# Side-chain swaps in a minibinder against a Corynebacterium Asp23/Gls24 protein

The target was an Asp23/Gls24 family envelope stress response protein from Corynebacterium, possibly a single domain of it. Its binding site comprised several strands, one helix and the adjoining loops. The binder was a 65-residue minibinder with two helices and two strands.

Target sequence: MTDYLEPSLATHIQDAVCSCDGVAHLHSGQFGEIALLYPGLRVPGLRLVAERLEVHVVVKLTAGDLHQLATTIRHAVSELVDLPIDVTIGDVTI

Starting binder sequence: MSPKERLIERLEDFIKNFKDARKGKSHNGYITLREKGRKPIIFPAAIVNRAIRELEEALAEAKAQ

Here is the predicted structure of the unmutated complex.
């Protein structure tokens, strides 16, 4: 069971997601509950559940078609990890 | 296509995505938007109506420019 990502990999995933056009930043969930936790480091917007990687994002009002954005996010992250990837649009921002 | 026309098209596409999600049933506070042949997208139910309002306001402003 894969229940751990190295901290440097987690931050590379963050960077890849935030580089996708239309992503404003990662989303920590409605109550701040979505993060990978390490000693001295919290990586918001990523969570491992049942050997799947959840990616939670805040998207810009200019993001456009969300199916296309989610596809772009999945492709960018899949180059870094060999896990099924679930995309959640946690919020929209100006 | 002009920058204004591109912005309007993107806003319209975005609004459509959230309106389609609003039709879906919420499970544990989340709605899953499904389209044949594509992987699903997940949304918190709580933000959908606000997102639509904000996007429609932005669309109206873009059209008024």
């Amino acid at each position: 069971m894969t229940d751990y990502l190295e901290p440097s990999l987690a931050t590379h995933i963050q960077d890849a997601v935030c580089s996708c056009d239309g992503v404003a930043h990662l989303h920590s969930g409605q109550f701040g509950e979505i993060a990978l936790l390490y000693p001295g480091l919290r990586v918001p917007g990523l969570r491992l559940v049942a050997e799947r990687l959840e990616v939670h994002v805040v998207v810009k009002l200019t993001a456009g078609d969300l199916h296309q954005l989610a596809t772009t996010i999945r492709h960018a992250v899949s180059e870094l990890v060999d896990l099924p990837i679930d995309v959640t649009i946690g919020d929209v921002t100006i | 296509m002009s920058p204004k026309e591109r912005l309007i098209e993107r806003l319209e596409d975005f609004i459509k995505n959230f309106k389609d999600a609003r039709k879906g049933k919420s499970h544990n506070g989340y709605i899953t938007l499904r389209e044949k042949g594509r992987k699903p997208i997940i949304f918190p139910a709580a933000i959908v109506n606000r997102a639509i309002r904000e996007l429609e306001e932005a669309l109206a402003e873009a059209k008024a420019q």

In the starting model, the binder's first helix lay against target residues L61 to L66. The loop between its strands faced target H67 and R74, its second strand paired with target V87 and I89, and its second helix reached target L61 and D91. All structures, and all gains, losses and neutral effects, were computed rather than measured. Each variant was compared with the parent sequence, meaning the best binder at that point.

## 1. F14Y

The predicted consequence of F14Y was greatly weakened binding. In the parent sequence, F14 projected from the first helix into a largely nonpolar patch formed by target V59, L61, A63, G64, L66 and V92. With tyrosine there, the binder could not be placed reliably on the target. The swap added only a hydroxyl, which suggested that the patch lacked either room or a hydrogen-bond partner for it.

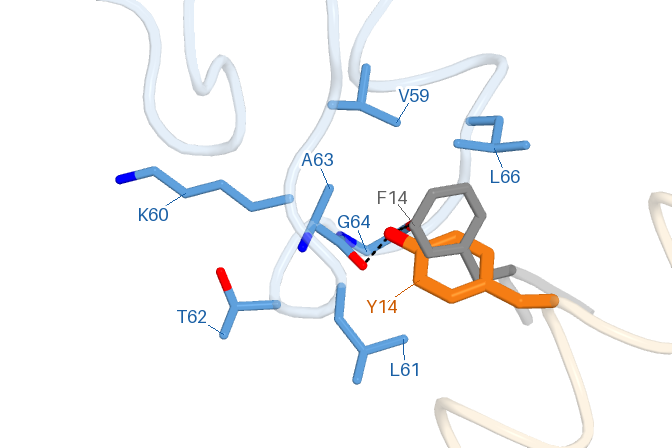
F14Y near target V59, L61 and L66, with the old side chain in gray, the new one in orange and target residues in blue. Here and below, any dashes link polar atoms that lie close in one sampled model; some don't hold up in repeat predictions, and the text doesn't count them.

## 2. R10H/P40W/I42Y

R10H/P40W/I42Y merited attention because it severely impaired predicted binding. On the first helix, R10 had hydrogen-bonded to the backbone of target T62 and touched target G64, whereas histidine only rested against T62. Binder W40 kept the loop's backbone hydrogen bond to target R74, and binder Y42 kept both the strand pairing and the contacts with target D86 and T88. The lost hydrogen bond or the added bulk may have been responsible, but the swaps were not tested separately.

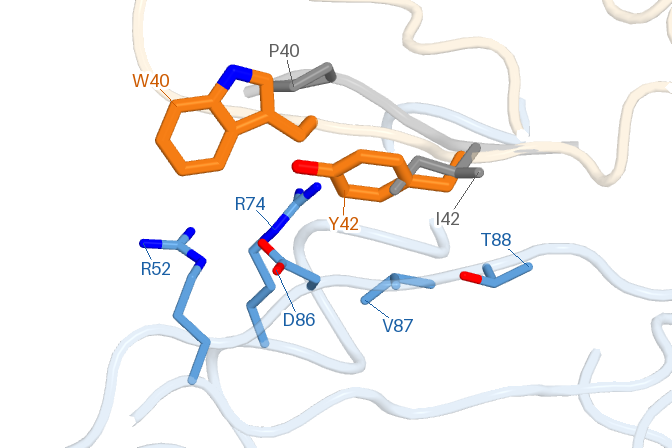
I42Y and P40W beside target R74, D86, V87 and T88.

## 3. F14D

For F14D, computed affinity for the target worsened. Aspartate only grazed target G64, giving up the ring's broad nonpolar contact, and the binder shifted. Binder R10 found a salt bridge to target D65, but binder N17 no longer lay against target L66, nor binder F18 against target V92. A short, charged side chain was probably a poor match for this hydrophobic surface.

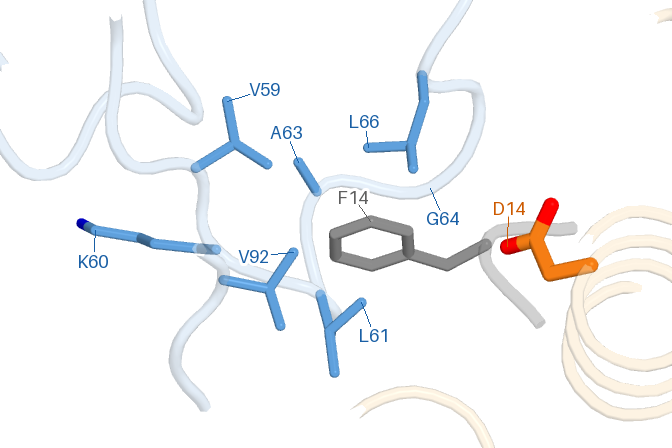
F14D with target V59, L61, G64, L66 and V92.

## 4. Y30L

With Y30L, the modelled association seemed to hold, and the parent sequence was retained. Y30 on the first strand had leaned on target T88, while leucine found no stable partner. A few other contacts lapsed, and binder L55 gained one with target I94. The tyrosine's contact appeared to contribute little.

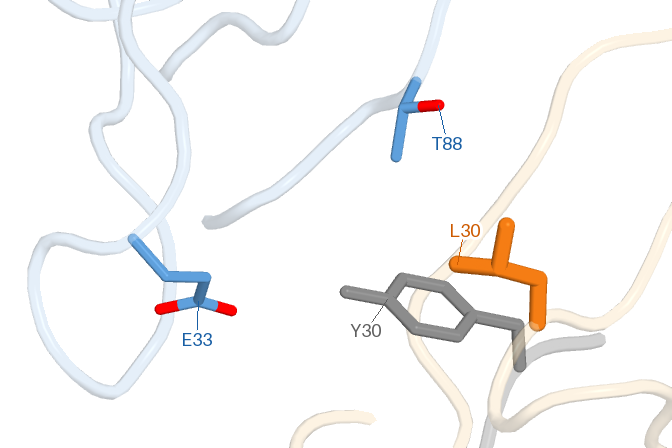
Y30L near target E33 and T88.

## 5. L55Y

Introducing L55Y sharply decreased predicted affinity. Tyrosine kept this second-helix position against target L61 and also reached target V92. Elsewhere, however, binder E35 lost its hydrogen bond to target H67, and binder I41 lost contact with target I89. The larger ring may have nudged the binder out of its preferred seating, at a cost exceeding any local gain.

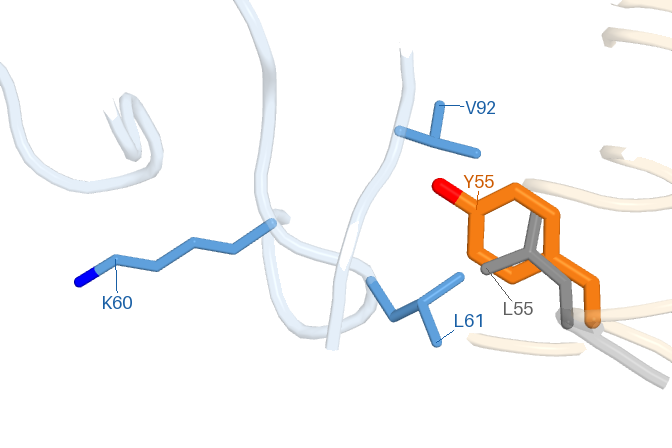
L55Y beside target K60, L61 and V92.

## 6. P40T

P40T resulted in weaker predicted binding. At this loop position, just before the second strand, both residues made a backbone hydrogen bond to target R74. Binder Y30 left target T88, while binder R10 and I47 gained contacts with target D21 and D91, respectively. These changes did not clearly explain the decline. Proline restricts its own backbone, so it may have held the loop in a shape suited to binding.

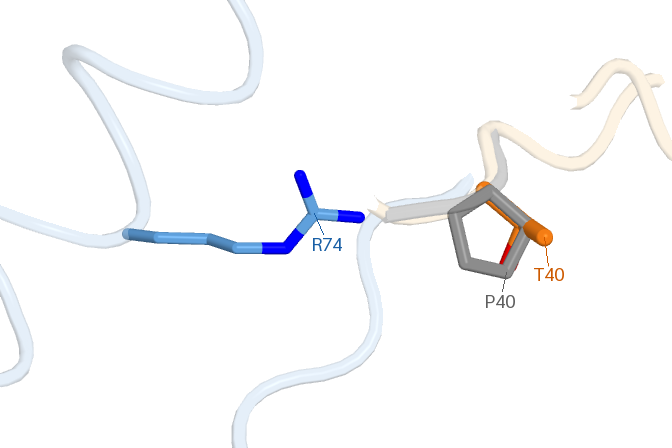
P40T next to target R74.

## 7. R38Y

R38Y was of interest because it improved predicted binding, and it entered the parent sequence. In the binder's loop, arginine had formed a salt bridge with target D65 and lain against target H67. Tyrosine kept the H67 contact and replaced the salt bridge with a hydrogen bond to target Q68, while binder E35 lost its hydrogen bond to H67. Exposed salt bridges often contribute little, and a rigid aromatic ring may have suited the histidine better than a flexible arginine did.

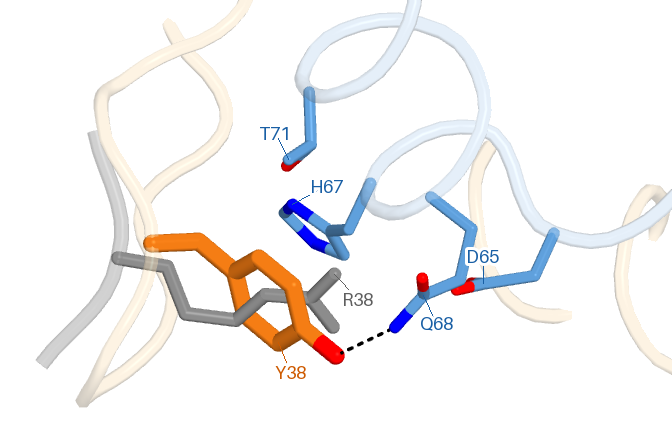
R38Y with target D65, H67, Q68 and T71.

## 8. N17S

For N17S, computed affinity fell. From the first helix, asparagine had hydrogen-bonded to target D65 and to the backbone of target L66. Serine still touched L66 but made neither bond, presumably because it was too short. Contacts gained elsewhere, including one between binder L11 and target L61, did not make up the difference.

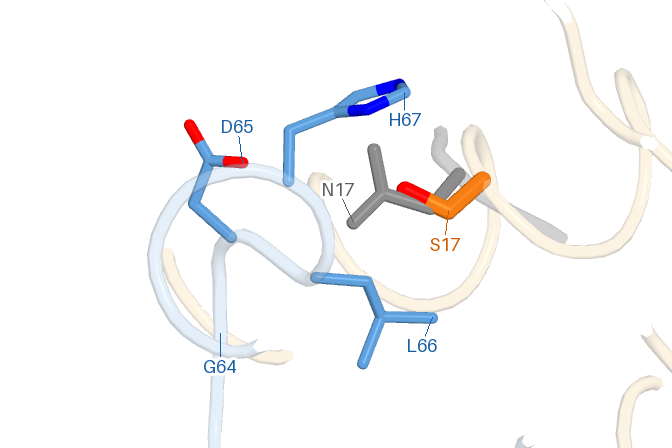
N17S beside target G64, D65, L66 and H67.

## 9. P40T

With P40T, now in a parent sequence carrying Y38, the modelled association seemed to deteriorate greatly. The backbone hydrogen bond to target R74 again survived, although binder N17 lost its hydrogen bond to target D65. A decline in both backgrounds supported the idea that proline mattered through the shape of the loop.

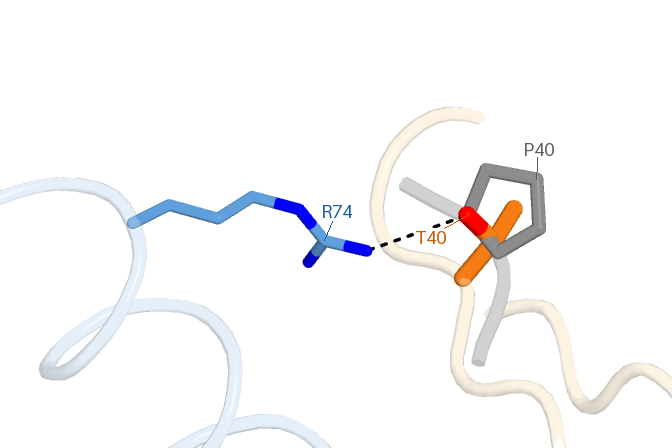
P40T and target R74.

## 10. F14V

Introducing F14V greatly decreased predicted affinity, and no dependable binding geometry emerged. Valine is hydrophobic, but it probably could not span the surface that phenylalanine covered across target V59, L61, L66 and V92. Its branched side chain is also less suited to a helix. Together with the tyrosine and aspartate variants, this suggested that the position needed both size and a wholly nonpolar side chain.

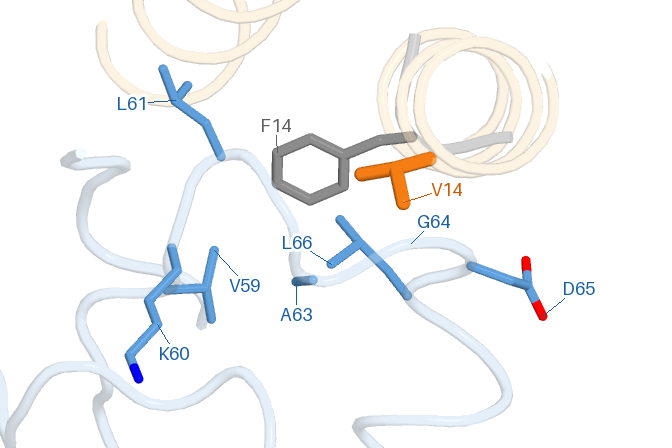
F14V laid onto the parent sequence's pose, near target V59, L61 and L66.

## 11. I42N

The predicted effect of I42N was stronger binding, and the swap was carried forward alongside Y38. Both residues paired the second strand with the backbone of target V87 and I89, and both touched target T88. The contacts therefore did not explain the gain. Because strand pairing uses main-chain atoms, it can survive a considerable change in side-chain chemistry.

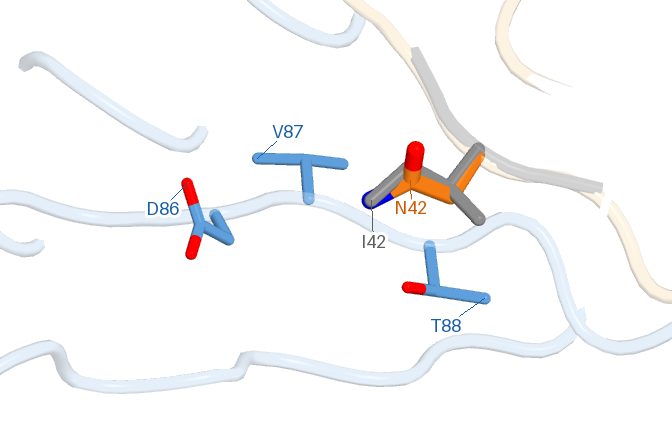
I42N alongside target D86, V87 and T88.

## 12. L33D/E35Q/F43Y

L33D/E35Q/F43Y was notable for strongly impairing predicted binding. On the first strand, aspartate exchanged leucine's packing against target H67 for a hydrogen bond, and binder Q35 stayed against the same histidine. On the second strand, Y43 still met target L66 and I89, but binder N17 lost its hydrogen bond to target D65. Placing a charge or a hydroxyl where nonpolar groups had sat may have been costly, although no single swap could be blamed.

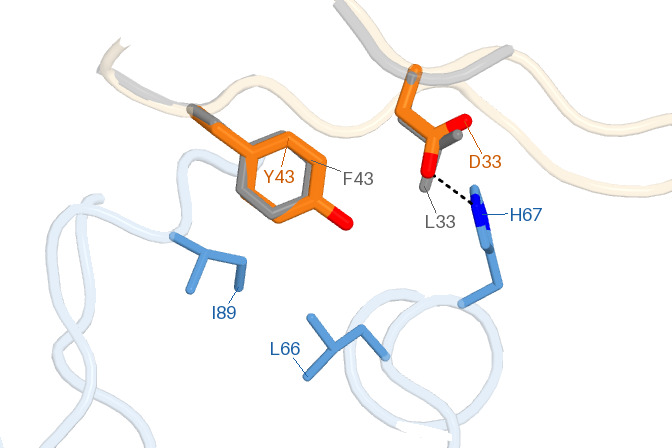
F43Y and L33D with target L66, H67 and I89.

## 13. F43K

For F43K, computed affinity dropped steeply. F43 had rested on the hydrophobic side chains of target L66 and I89, and the lysine variant gave no trustworthy model of the complex. The swap probably removed nonpolar packing while also putting a charge where it had no partner.

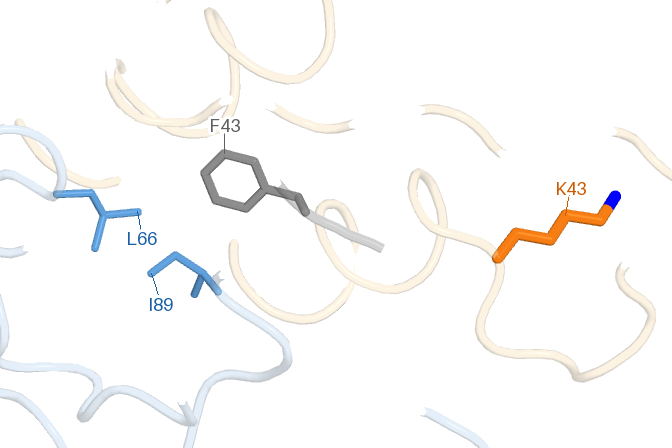
F43K laid onto the parent sequence's pose, near target L66 and I89.

## 14. N42E

With N42E, the modelled association appeared to weaken. The pairing with target V87 and I89 and the contact with target T88 persisted, and binder R10 gained a salt bridge to target D21, so no lost contact accounted for the result. One possibility was repulsion between the new glutamate and nearby target D86.

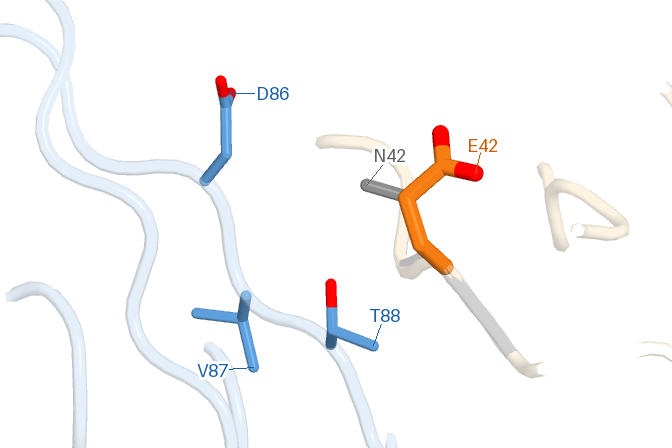
N42E alongside target D86, V87 and T88.

## 15. I47M

Introducing I47M left predicted affinity essentially unchanged, and the swap was not kept. On the second helix, isoleucine had only brushed the target, whereas methionine settled against target G90 and D91. Meanwhile, binder D13 lost its contact with target D65, binder N17 its hydrogen bond to that residue, and binder F14 its contact with target A63. The gains and losses may have cancelled.

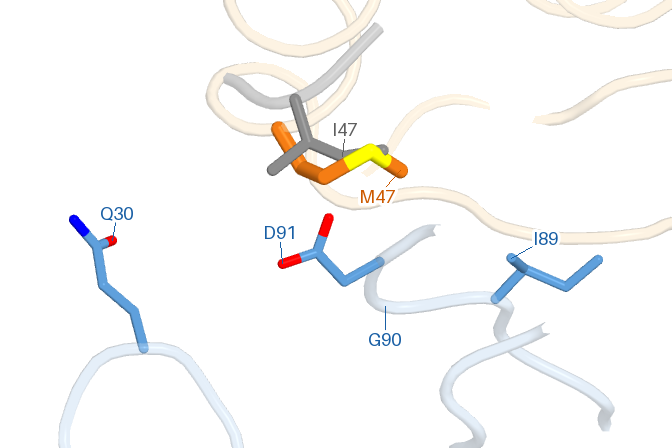
I47M near target Q30, I89, G90 and D91.

## 16. P44N

P44N led to strengthened predicted binding and joined Y38 and N42 in the parent sequence. Proline, at the end of the second strand, had simply touched target G90. Asparagine kept that contact and added a main-chain hydrogen bond with target I89 and a hydrogen bond to the backbone of G90. Unlike proline, asparagine has a backbone NH to donate, so the gain plausibly came from extended strand pairing. Binder I47 and A51 also met target D91 and V92, respectively, and binder E35 regained its hydrogen bond to target H67.

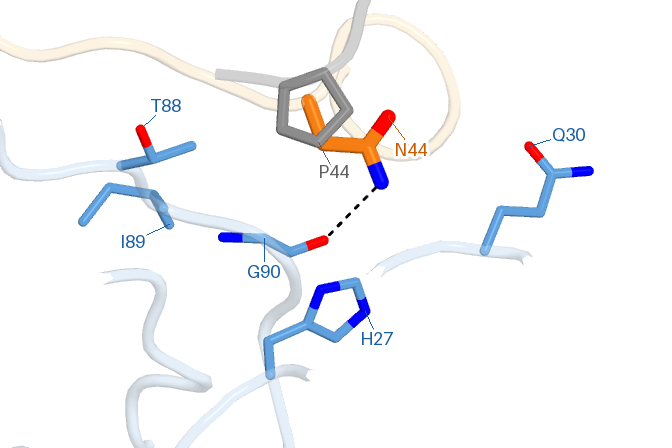
P44N with target T88, I89 and G90.

## 17. R10A/Y38G/I47F

R10A/Y38G/I47F deserved a look because it greatly impaired predicted binding. Binder A10 touched target L61 but lacked arginine's hydrogen bond to the backbone of target T62. Binder G38 gave up the loop's ring contact with target H67, and binder F47 lay against target H27 and Q30 instead of D91. The first helix also lost contacts with target A63 and D65. Several parts of the interface changed at once, so their contributions could not be separated.

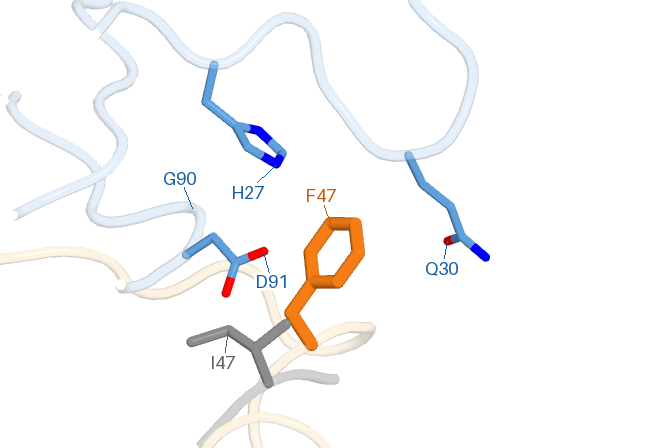
I47F near target H27, Q30, G90 and D91.

## 18. E35S/N42I/L55A

For E35S/N42I/L55A, computed affinity improved, and all three swaps were carried forward. Binder S35 kept the hydrogen bond and packing with target H67 using a shorter, neutral side chain. Position 42 returned to isoleucine with its contacts unchanged, and binder A55 scarcely reached target L61.

On the first helix, binder R10, L11 and D13 gained contacts with target T62, L61 and G64, respectively. Less bulk at position 55 may have let that helix settle closer, consistent with the poor result for L55Y. The credit nevertheless belonged to the combination, particularly as asparagine had earlier outperformed isoleucine at position 42.

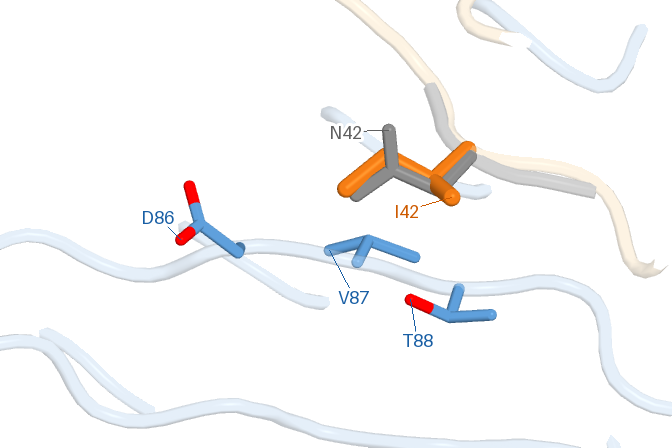
N42I alongside target D86, V87 and T88.

## 19. N17H

With N17H, the modelled association appeared to be maintained, and the parent sequence stayed as it was. Histidine kept the hydrogen bond to the backbone of target L66 and lay against target D65, L66 and H67, although it no longer hydrogen-bonded to D65. Binder F14 gained a main-chain hydrogen bond with target G64. Set beside N17S, this suggested that reaching the L66 backbone mattered, while the bond to D65 could be replaced by other contacts.

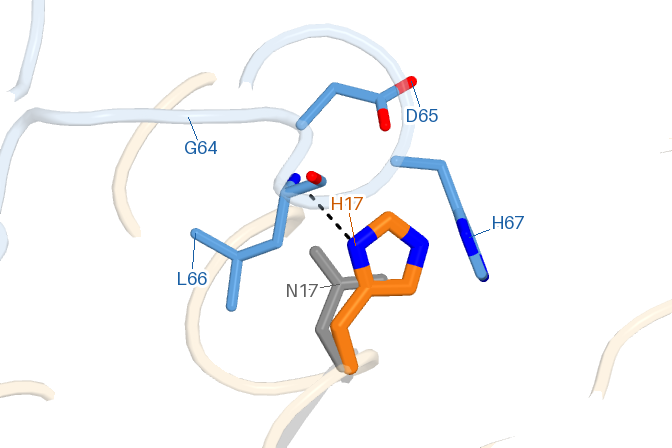
N17H beside target G64, D65, L66 and H67.

## The best design and the target's preferences

Variant 18 was the best design overall and was predicted to bind far better than the starting sequence. It differed from the start by E35S/R38Y/P44N/L55A.

Final binder sequence: MSPKERLIERLEDFIKNFKDARKGKSHNGYITLRSKGYKPIIFNAAIVNRAIREAEEALAEAKAQ

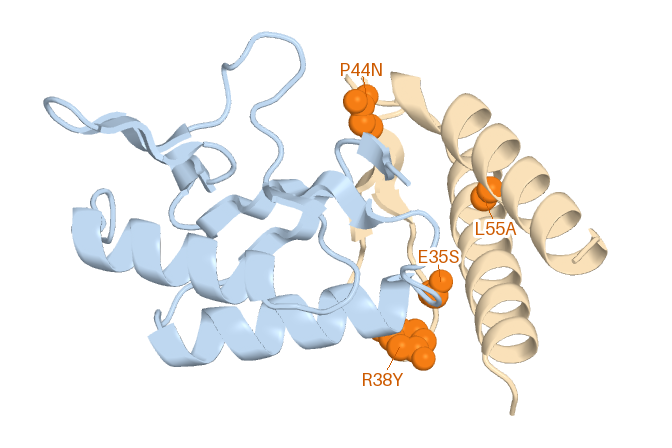
The final complex, with the target in pale blue, the binder in pale orange and the side chains that differ from the start as orange spheres.

The predictions favored a hydrophobic center built on phenylalanines at binder positions 14 and 43, covering target V59, L61, L66, I89 and V92. Tyrosine, aspartate and valine at 14 and lysine at 43 were all disfavored. Binder F18 and I41 shared this surface but were never varied.

Beside that center, the models favored a strand paired with target V87 and I89 and extended toward target G90 by asparagine in place of proline at binder position 44. At position 40, by contrast, proline was preferred to threonine. Position 42 accepted asparagine or isoleucine, while glutamate did worse than asparagine.

Around the rim, the predictions favored tyrosine at binder position 38 against target H67, and asparagine or histidine at 17 to reach the backbone of target L66. Serine at 35 and alanine at 55 were supported only in combination, and leucine at 30 and methionine at 47 made little difference. The changes they weighed against most clearly were polarity or lost size in the hydrophobic center, a bulky ring at 55, and loss of the loop proline at 40.